The nanobody covered a patch of a DUF4440 domain-containing protein from Bacteroidota that was made mostly of loops and neighbouring strands, with a bit of helix at one edge. Prolines and aliphatic side chains lay there among polar and charged groups. All structures and shifts in binding described here were computed, not measured.

Target sequence: MKTTPVLQLHKELLAAIAAKNEPFLREHIRQEFLFTSANADVLNKEAFVKGFAMNPALKLPLFEPSGQQVIMVNETAIVTAVVHINIIRGNNAPEELWERITETYIQDKGQWKLLASQATFIRR

Starting nanobody, numbered sequentially along the chain: QVQLQESGGGLVQAGGSLRLSCVASGRTSNLKLMVWFRQAPGKERKFVAAIRGERKFYAESVKGRFTISRDNAKNTVHLQMNSLKPEDTAVYYCHSIDSKTSEQYWGKGTQVTVSS

Predicted structure:
């Protein structure tokens, strides 16, 4: 299998988070989705979409992946990346963060969808 | 190594307008995110607006009334403040973070006073 479609989706999903593109997120994230945040919170799809990606109190001036690696086994893909983040939480001073993410994608009737994601802080 | 200097504050009647400027000097090439904060007497500093590249962000309390813009040639960020209210009275601070070193820089602030 070619890695280009899943790498493209990975980039588009992160861009959709930063742009608050809810329709795109809901179309490409599985209902069974689980996210483990860098603070070890576990969010289901609804909590991730509404509580993080679409949360109006969170602003992401920068949310940019790099260093992608892909492993494919049958109809499953694992993507790792480093995400460079500017985040503004309410009235707090901006933070600049780096996280390593691991994402699990499954192919559903020929279409890749995100099943799981975990983030870990990169200490600089 | 980096200095941020605000200007354009003053006294204005409610409903009026002011335009704040923040000029960055020194080693400015990595100042990608530029932010305005404000602090009213006796309160904590609060986010007002931010700009990075073409992306602009606003606190809900100022959406539709304030516009942030940036002139990269002059290393200047502006905050156009329209329809001012007494609740906008505060010292307004310019802030940035160096995208390579994570060092944070704050200006000294400029006073905005909106009379009723």
């Amino acid at each position: 299998m070619k890695t280009t479609p899943v790498l493209q989706l990975h980039k588009e999903l992160l861009a959709a988070i930063a742009a608050k593109n809810e329709p795109f997120l809901r179309e490409h994230i599985r209902q069974e989705f689980l996210f483990t945040s860098a603070n070890a919170d576990v969010l289901n799809k609804e909590a991730f979409v509404k509580g993080f990606a679409m949360n109006p109190a969170l602003k992401l001036p920068l949310f940019e992946p790099s260093g992608q690696q892909v492993i494919m086994v049958n109809e499953t893909a694992i993507v790792t990346a480093v995400v460079h983040i500017n985040i503004i939480r309410g009235n707090n001073a901006p933070e600049e963060l780096w996280e390593r993410i691991t994402e699990t994608y499954i192919q559903d009737k020929g279409q890749w969808k995100l099943l799981a994601s975990q983030a870990t802080f990169i200490r600089r | 190594q980096v200095q941020l200097q605000e200007s354009g504050g003053g006294l204005v009647q409610a409903g009026g307008s002011l335009r704040l400027s923040c000029v960055a000097s020194g080693r400015t090439s990595n100042l990608k995110l530029m932010v305005w904060f404000r602090q009213a007497p006796g309160k904590e500093r609060k986010f007002v607006a931010a700009i990075r590249g073409e992306r602009k962000f606003y606190a809900e309390s100022v959406k539709g009334r304030f516009t942030i813009s940036r002139d990269n040639a002059k290393n200047t960020v502006h905050l156009q403040m329209n329809s001012l209210k007494p609740e906008d009275t505060a010292v307004y601070y310019c802030h940035s973070i160096d995208s390579k070193t994570s060092e944070q820089y704050w200006g000294k602030g400029t006073q905005v006073t909106v009379s009723s």

At the start, the binder's CDR2 residues R52, R55 and F57 gathered around the target's K59 to L62 stretch, and L33 in CDR1 lay between target P61, N86 and P94. Framework residues F37, K46 and F47 mainly met the target loop from I88 to P94, while H95 and I97 in CDR3 touched target P94 and E96. Each variant was built on the best design up to that point, the current lead, and compared with it.

The first change, K100E, reversed the charge of a CDR3 lysine that only grazed target R124. Per the model, binding moved upward, and this variant became the current lead. The glutamate made no lasting contact, so any benefit may have come from removing a positive charge near that arginine.

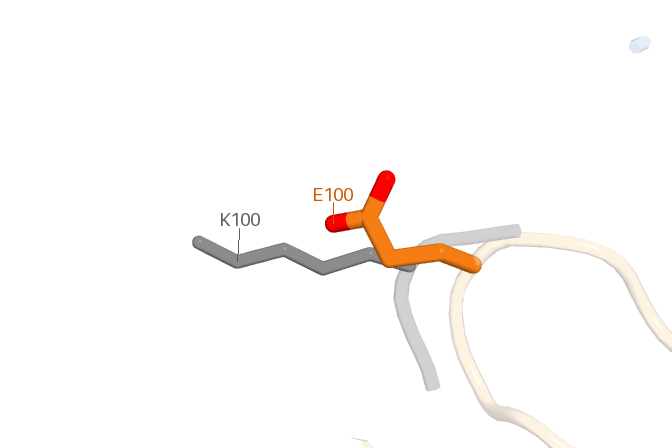
K100E is shown with the old side chain gray and the new one orange; target residues, blue in these close-ups, are too distant to appear here. In every panel, a dashed line is a polar contact in that particular model; the description keeps to bonds found in a majority of the models.

Y58W enlarged a CDR2 aromatic residue that brushed target K59. It seemed to hurt predicted binding badly. The tryptophan touched K59 just as lightly, so the contacts did not explain the loss.

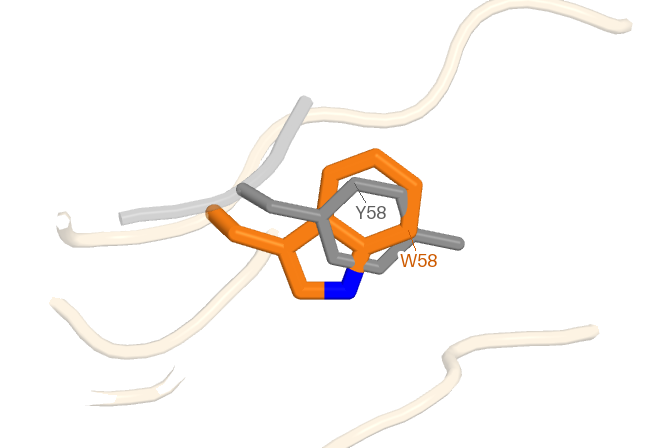
Y58W is shown, with no target residue near enough to be drawn.

F57Y added a hydroxyl to the CDR2 ring resting against target K59, L60 and P61. This variant was predicted to be a far weaker binder than the current lead. The model could not place it reliably, perhaps because the snug site left no room or hydrogen-bond partner for the hydroxyl.

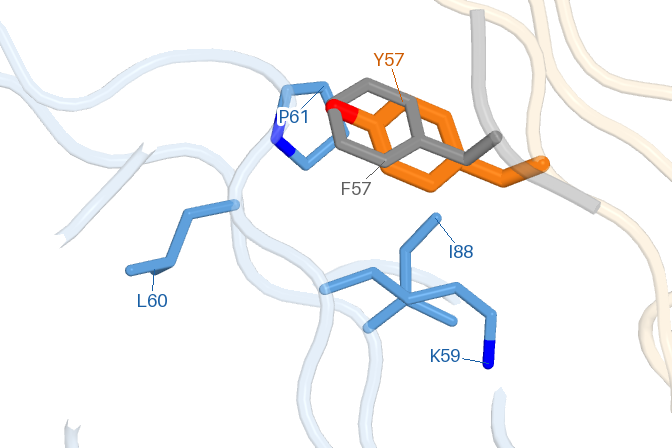
F57Y is shown with target K59, L60, P61 and I88.

R55Y and Y58E came together in CDR2, where the arginine then lightly touched target A18, L60 and P61, and the tyrosine brushed target K59. The pair sharply reduced computed affinity. No dependable complex emerged, and the loss could not be assigned to either change.

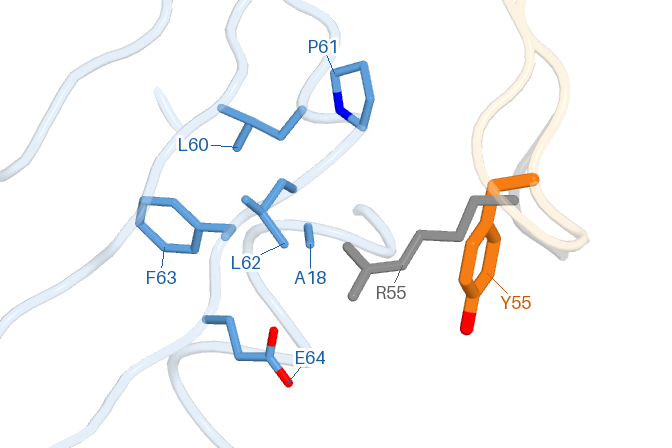
R55Y is shown with target A18, L60, P61, L62, F63 and E64.

L33F put an aromatic ring in place of the CDR1 leucine nestled among target P61, N86 and P94. Bearing it, the binder was predicted to bind much less strongly. Its position on the target became uncertain, which suggested that the ring was too bulky for the space.

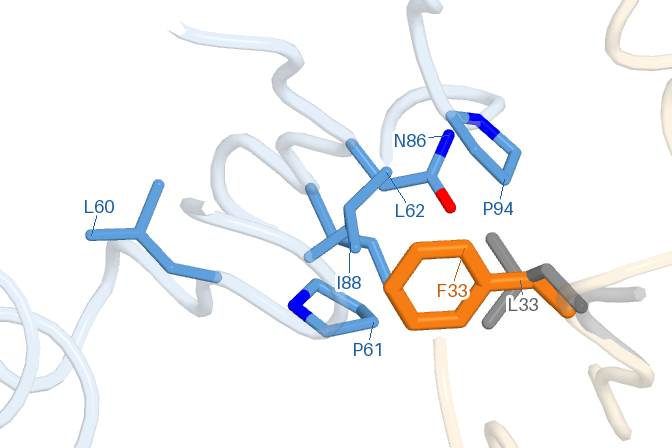
L33F, laid onto the earlier design's pose, is shown with target L60, P61, L62, N86, I88 and P94.

L33I kept the size of that same leucine but moved its branch point toward the backbone. With this change, the binder was expected to bind worse. Isoleucine kept both target prolines but lost N86, and new contacts from binder V35, F37 and R52 did not compensate. The site appeared to select for shape as well as hydrophobicity.

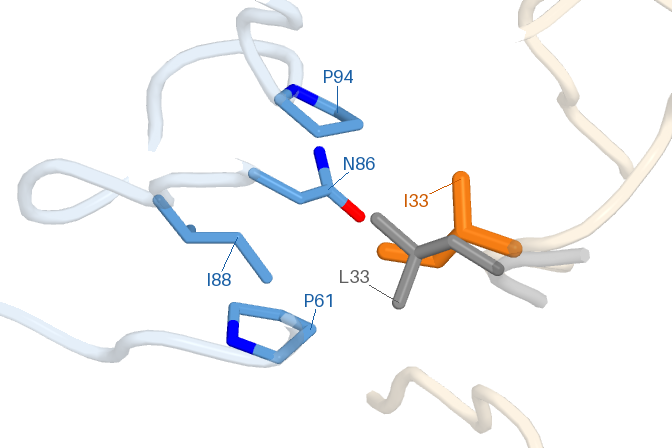
L33I is shown with target P61, N86, I88 and P94.

S99E lengthened and charged a CDR3 serine that skimmed target E96 and W98. Modelled binding moved steeply downward. The glutamate reached target H84, but binder R52 lost its hydrogen bond to target N86, and the framework contacts shifted, including the bond from binder F47 to target N91. The longer side chain may have nudged the interface out of place.

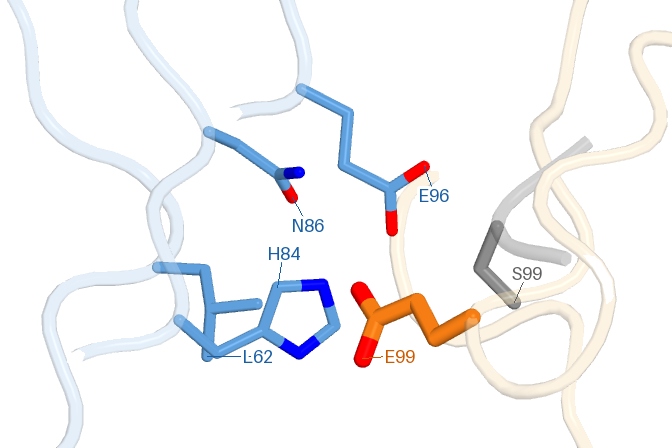
S99E is shown with target L62, H84, N86 and E96.

S99H tried a ring at the same lightly engaged serine. In the model, it seemed to do binding considerable harm. The histidine lay against target H84 and hydrogen-bonded to target E96, so the new contacts did not account for the result. Bulk, which it shared with glutamate, was a plausible cause.

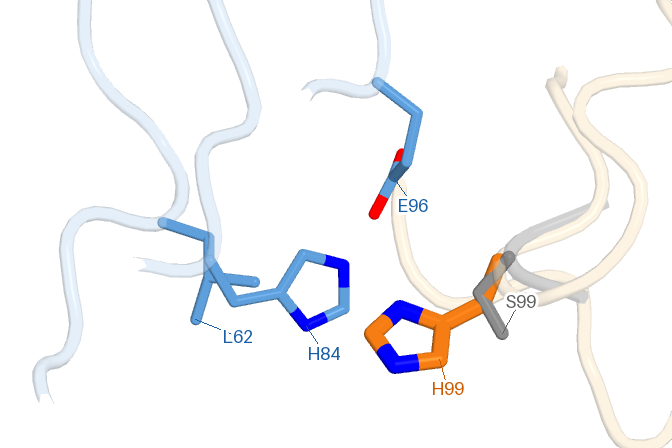
S99H is shown with target L62, H84 and E96.

Q104R replaced a CDR3 glutamine in glancing contact with target A93 and P94. The variant was a stronger binder by prediction and took over as the current lead, with K100E retained. The arginine hydrogen-bonded to the backbone of target P94. Proline offers only its carbonyl for such a bond, and a long donor side chain was probably well suited to reach it.

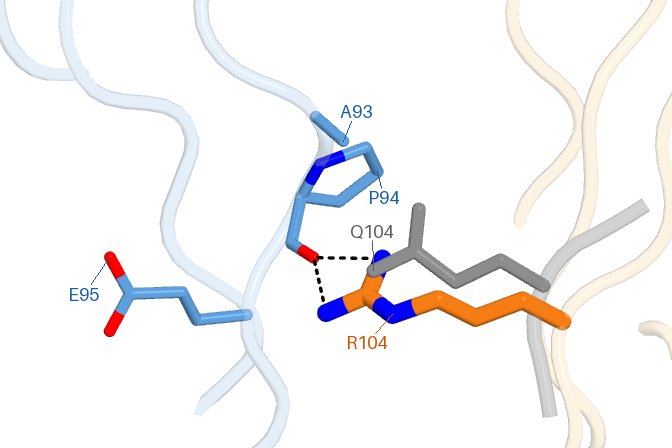
Q104R is shown with target A93, P94 and E95.

S99D placed a short acid at the serine beside target E96 and W98. The change was about neutral for computed affinity and was not kept. Aspartate met target H84 and sat close to the like charge of E96, while binder S102 gained a hydrogen bond to E96. These effects may have cancelled, and the contrast with glutamate and histidine pointed to size more than charge as the limit here.

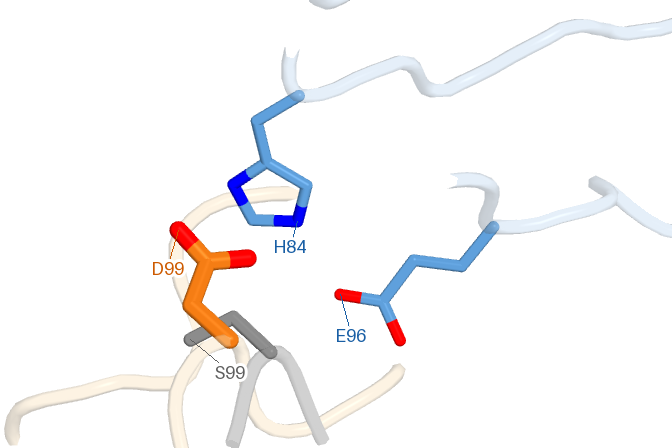
S99D is shown with target H84 and E96.

R55W and R104S replaced two binder arginines at once. In the current lead, R55 leaned on target A18 and hydrogen-bonded to the backbones of A18 and L60, while R104 bonded to the backbone of P94. Bearing both changes, the binder held the target far less strongly in the prediction. It had no trustworthy placement, and either change or both could have been responsible.

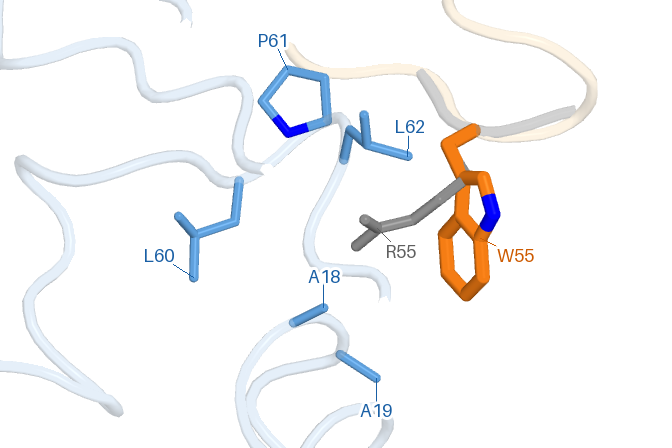
R55W, laid onto the earlier design's pose, is shown with target A18, A19, L60, P61 and L62.

R55H changed only the arginine bridging the target's A18 and L60 backbones. With it, the binder was expected to bind much worse. The model again failed to settle on a complex. Histidine is shorter, stiffer and mostly uncharged, so it probably could not serve those backbone carbonyls.

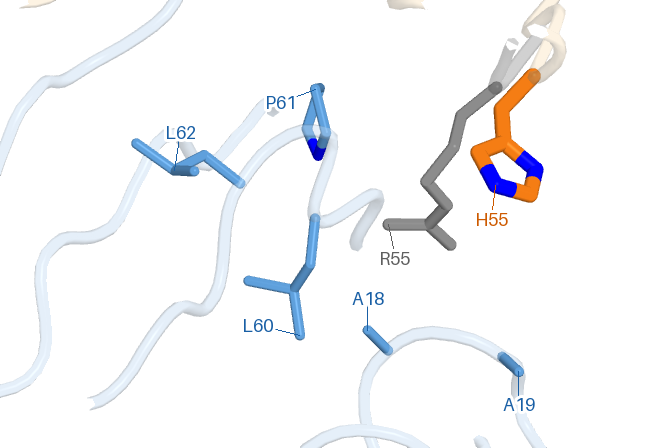
R55H is shown with target A18, A19, L60, P61 and L62.

K56T in CDR2 and S102T in CDR3 altered two residues that had no persistent contact with the target. Per the model, binding rose, and both changes were carried into the current lead. T56 remained out of contact, whereas T102 settled against target E96 and W98, and binder I97 regained its contact with E96. Threonine's extra methyl group may have filled a small gap, but neither change was tested alone.

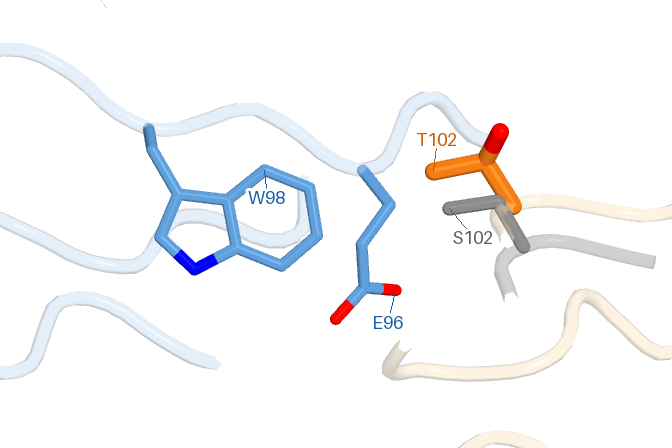
S102T is shown with target E96 and W98.

R52L removed the CDR2 arginine that lay along target P61 and L62 and hydrogen-bonded to target N86. This seemed very damaging to predicted binding. No reliable arrangement was found. Leucine offered a hydrophobic surface but presumably lacked the reach and polar tip needed to engage N86.

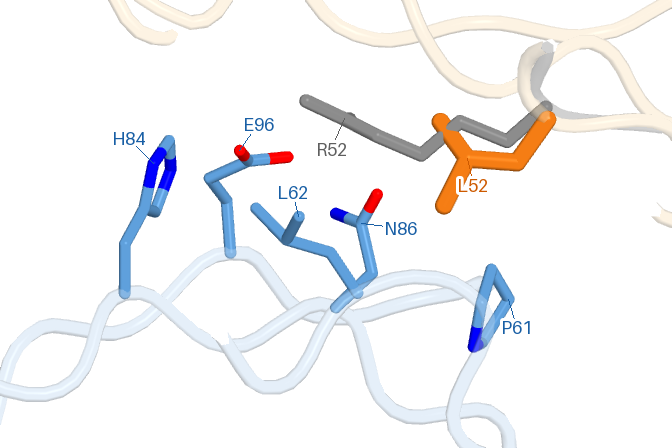
R52L, laid onto the earlier design's pose, is shown with target P61, L62, H84, N86 and E96.

R104L exchanged the CDR3 arginine bonded to the target's P94 backbone for a nonpolar residue. The variant was modelled as a weaker binder than the current lead. Leucine only grazed P94, although binder I97 picked up contacts with target P94 and E95. Together with the earlier glutamine, this supported the idea that the backbone hydrogen bond was what favored arginine.

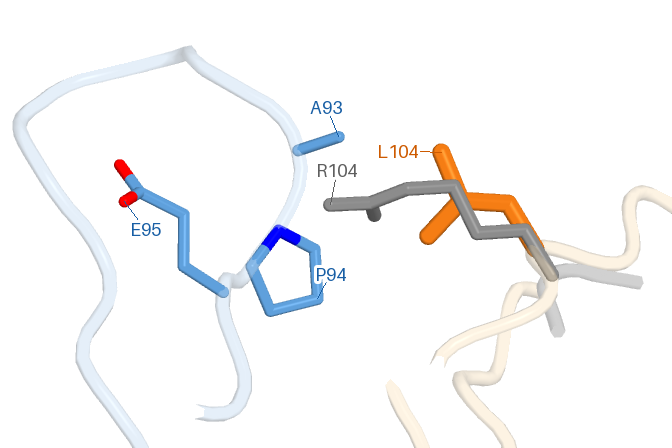
R104L is shown with target A93, P94 and E95.

A50M and R52S enlarged a CDR2 alanine that just reached target I88 and shortened the arginine spanning target P61, L62 and N86. The combination greatly lowered computed affinity. The binder could not be positioned with confidence. Losing the arginine might have sufficed, given R52L, so the effect of methionine stayed unknown.

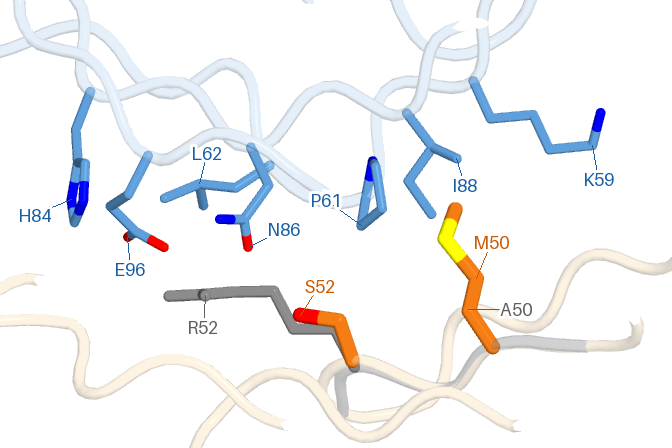
R52S and A50M, laid onto the earlier design's pose, are shown with target K59, P61, L62, H84, N86, I88 and E96.

A50F and R52H put rings at the same two positions, replacing the alanine near target I88 and the arginine bonded to target N86. So changed, the binder was predicted to bind far less strongly. Its placement was again unresolved. Histidine may have been too short to stand in for arginine, and phenylalanine may have crowded I88, but the two effects could not be separated.

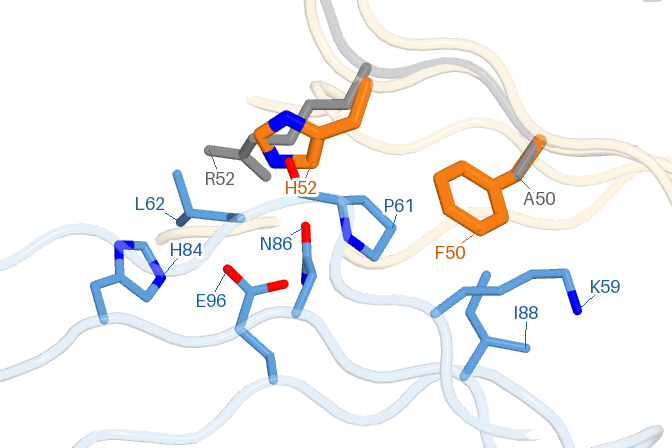
R52H and A50F, laid onto the earlier design's pose, are shown with target K59, P61, L62, H84, N86, I88 and E96.

R55K substituted another long, positive side chain for the arginine bonded to the target's A18 and L60 backbones. The binder was expected to bind about equally well, and the current lead stayed in place. Lysine made only light contact with target L60 and P61, without those hydrogen bonds. Charge and flexibility therefore seemed to matter more here than the bonds themselves.

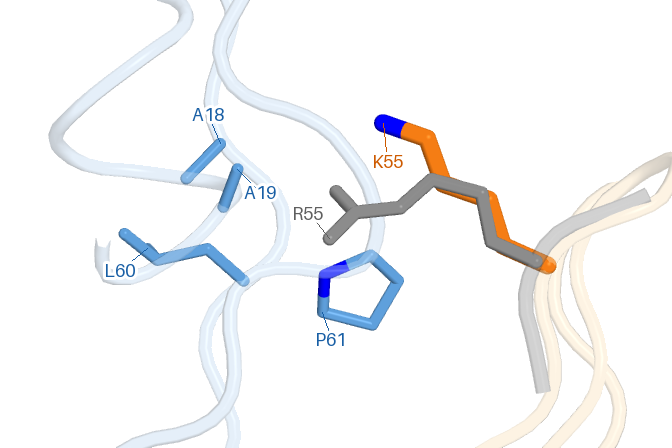
R55K is shown with target A18, A19, L60 and P61.

The best design overall carried K56T, K100E, S102T and Q104R. Its predicted binding was far better than the starting design's, and its interface was modelled with confidence.

Final sequence: QVQLQESGGGLVQAGGSLRLSCVASGRTSNLKLMVWFRQAPGKERKFVAAIRGERTFYAESVKGRFTISRDNAKNTVHLQMNSLKPEDTAVYYCHSIDSETTERYWGKGTQVTVSS

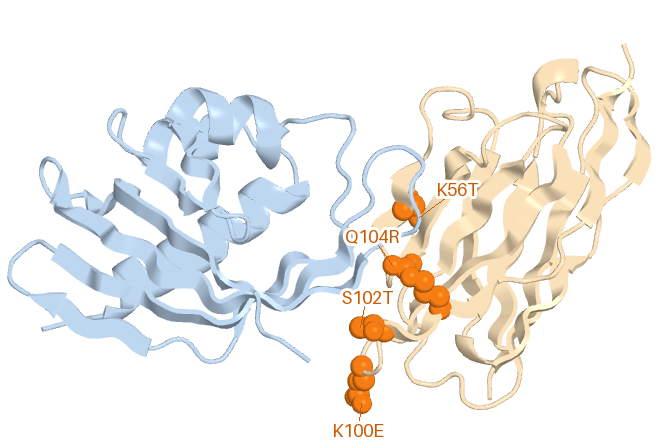
The whole final complex is shown with the target pale blue, the binder pale orange and the side chains that differ from the start as orange spheres.

For this target, the predictions favored preserving the binder's core around target P61 and N86: leucine at 33, phenylalanine at 57, arginine at 52, and a flexible cation, arginine or lysine, at 55. Binder F37, K46, F47, H95 and I97 also carried the modelled interface, though they were never varied. The predicted gains came at the edges, from an arginine at 104 reaching the target's P94 backbone, glutamate in place of lysine at 100, and threonines at 56 and 102 as a pair, the latter meeting target E96 and W98. The predictions argued against isoleucine or phenylalanine at binder position 33, shorter residues at 52, rings at 55, a hydroxyl on the ring at 57, tryptophan at 58 and leucine at 104. At 99 they favored staying as small as serine or aspartate, even when a larger residue offered more contact.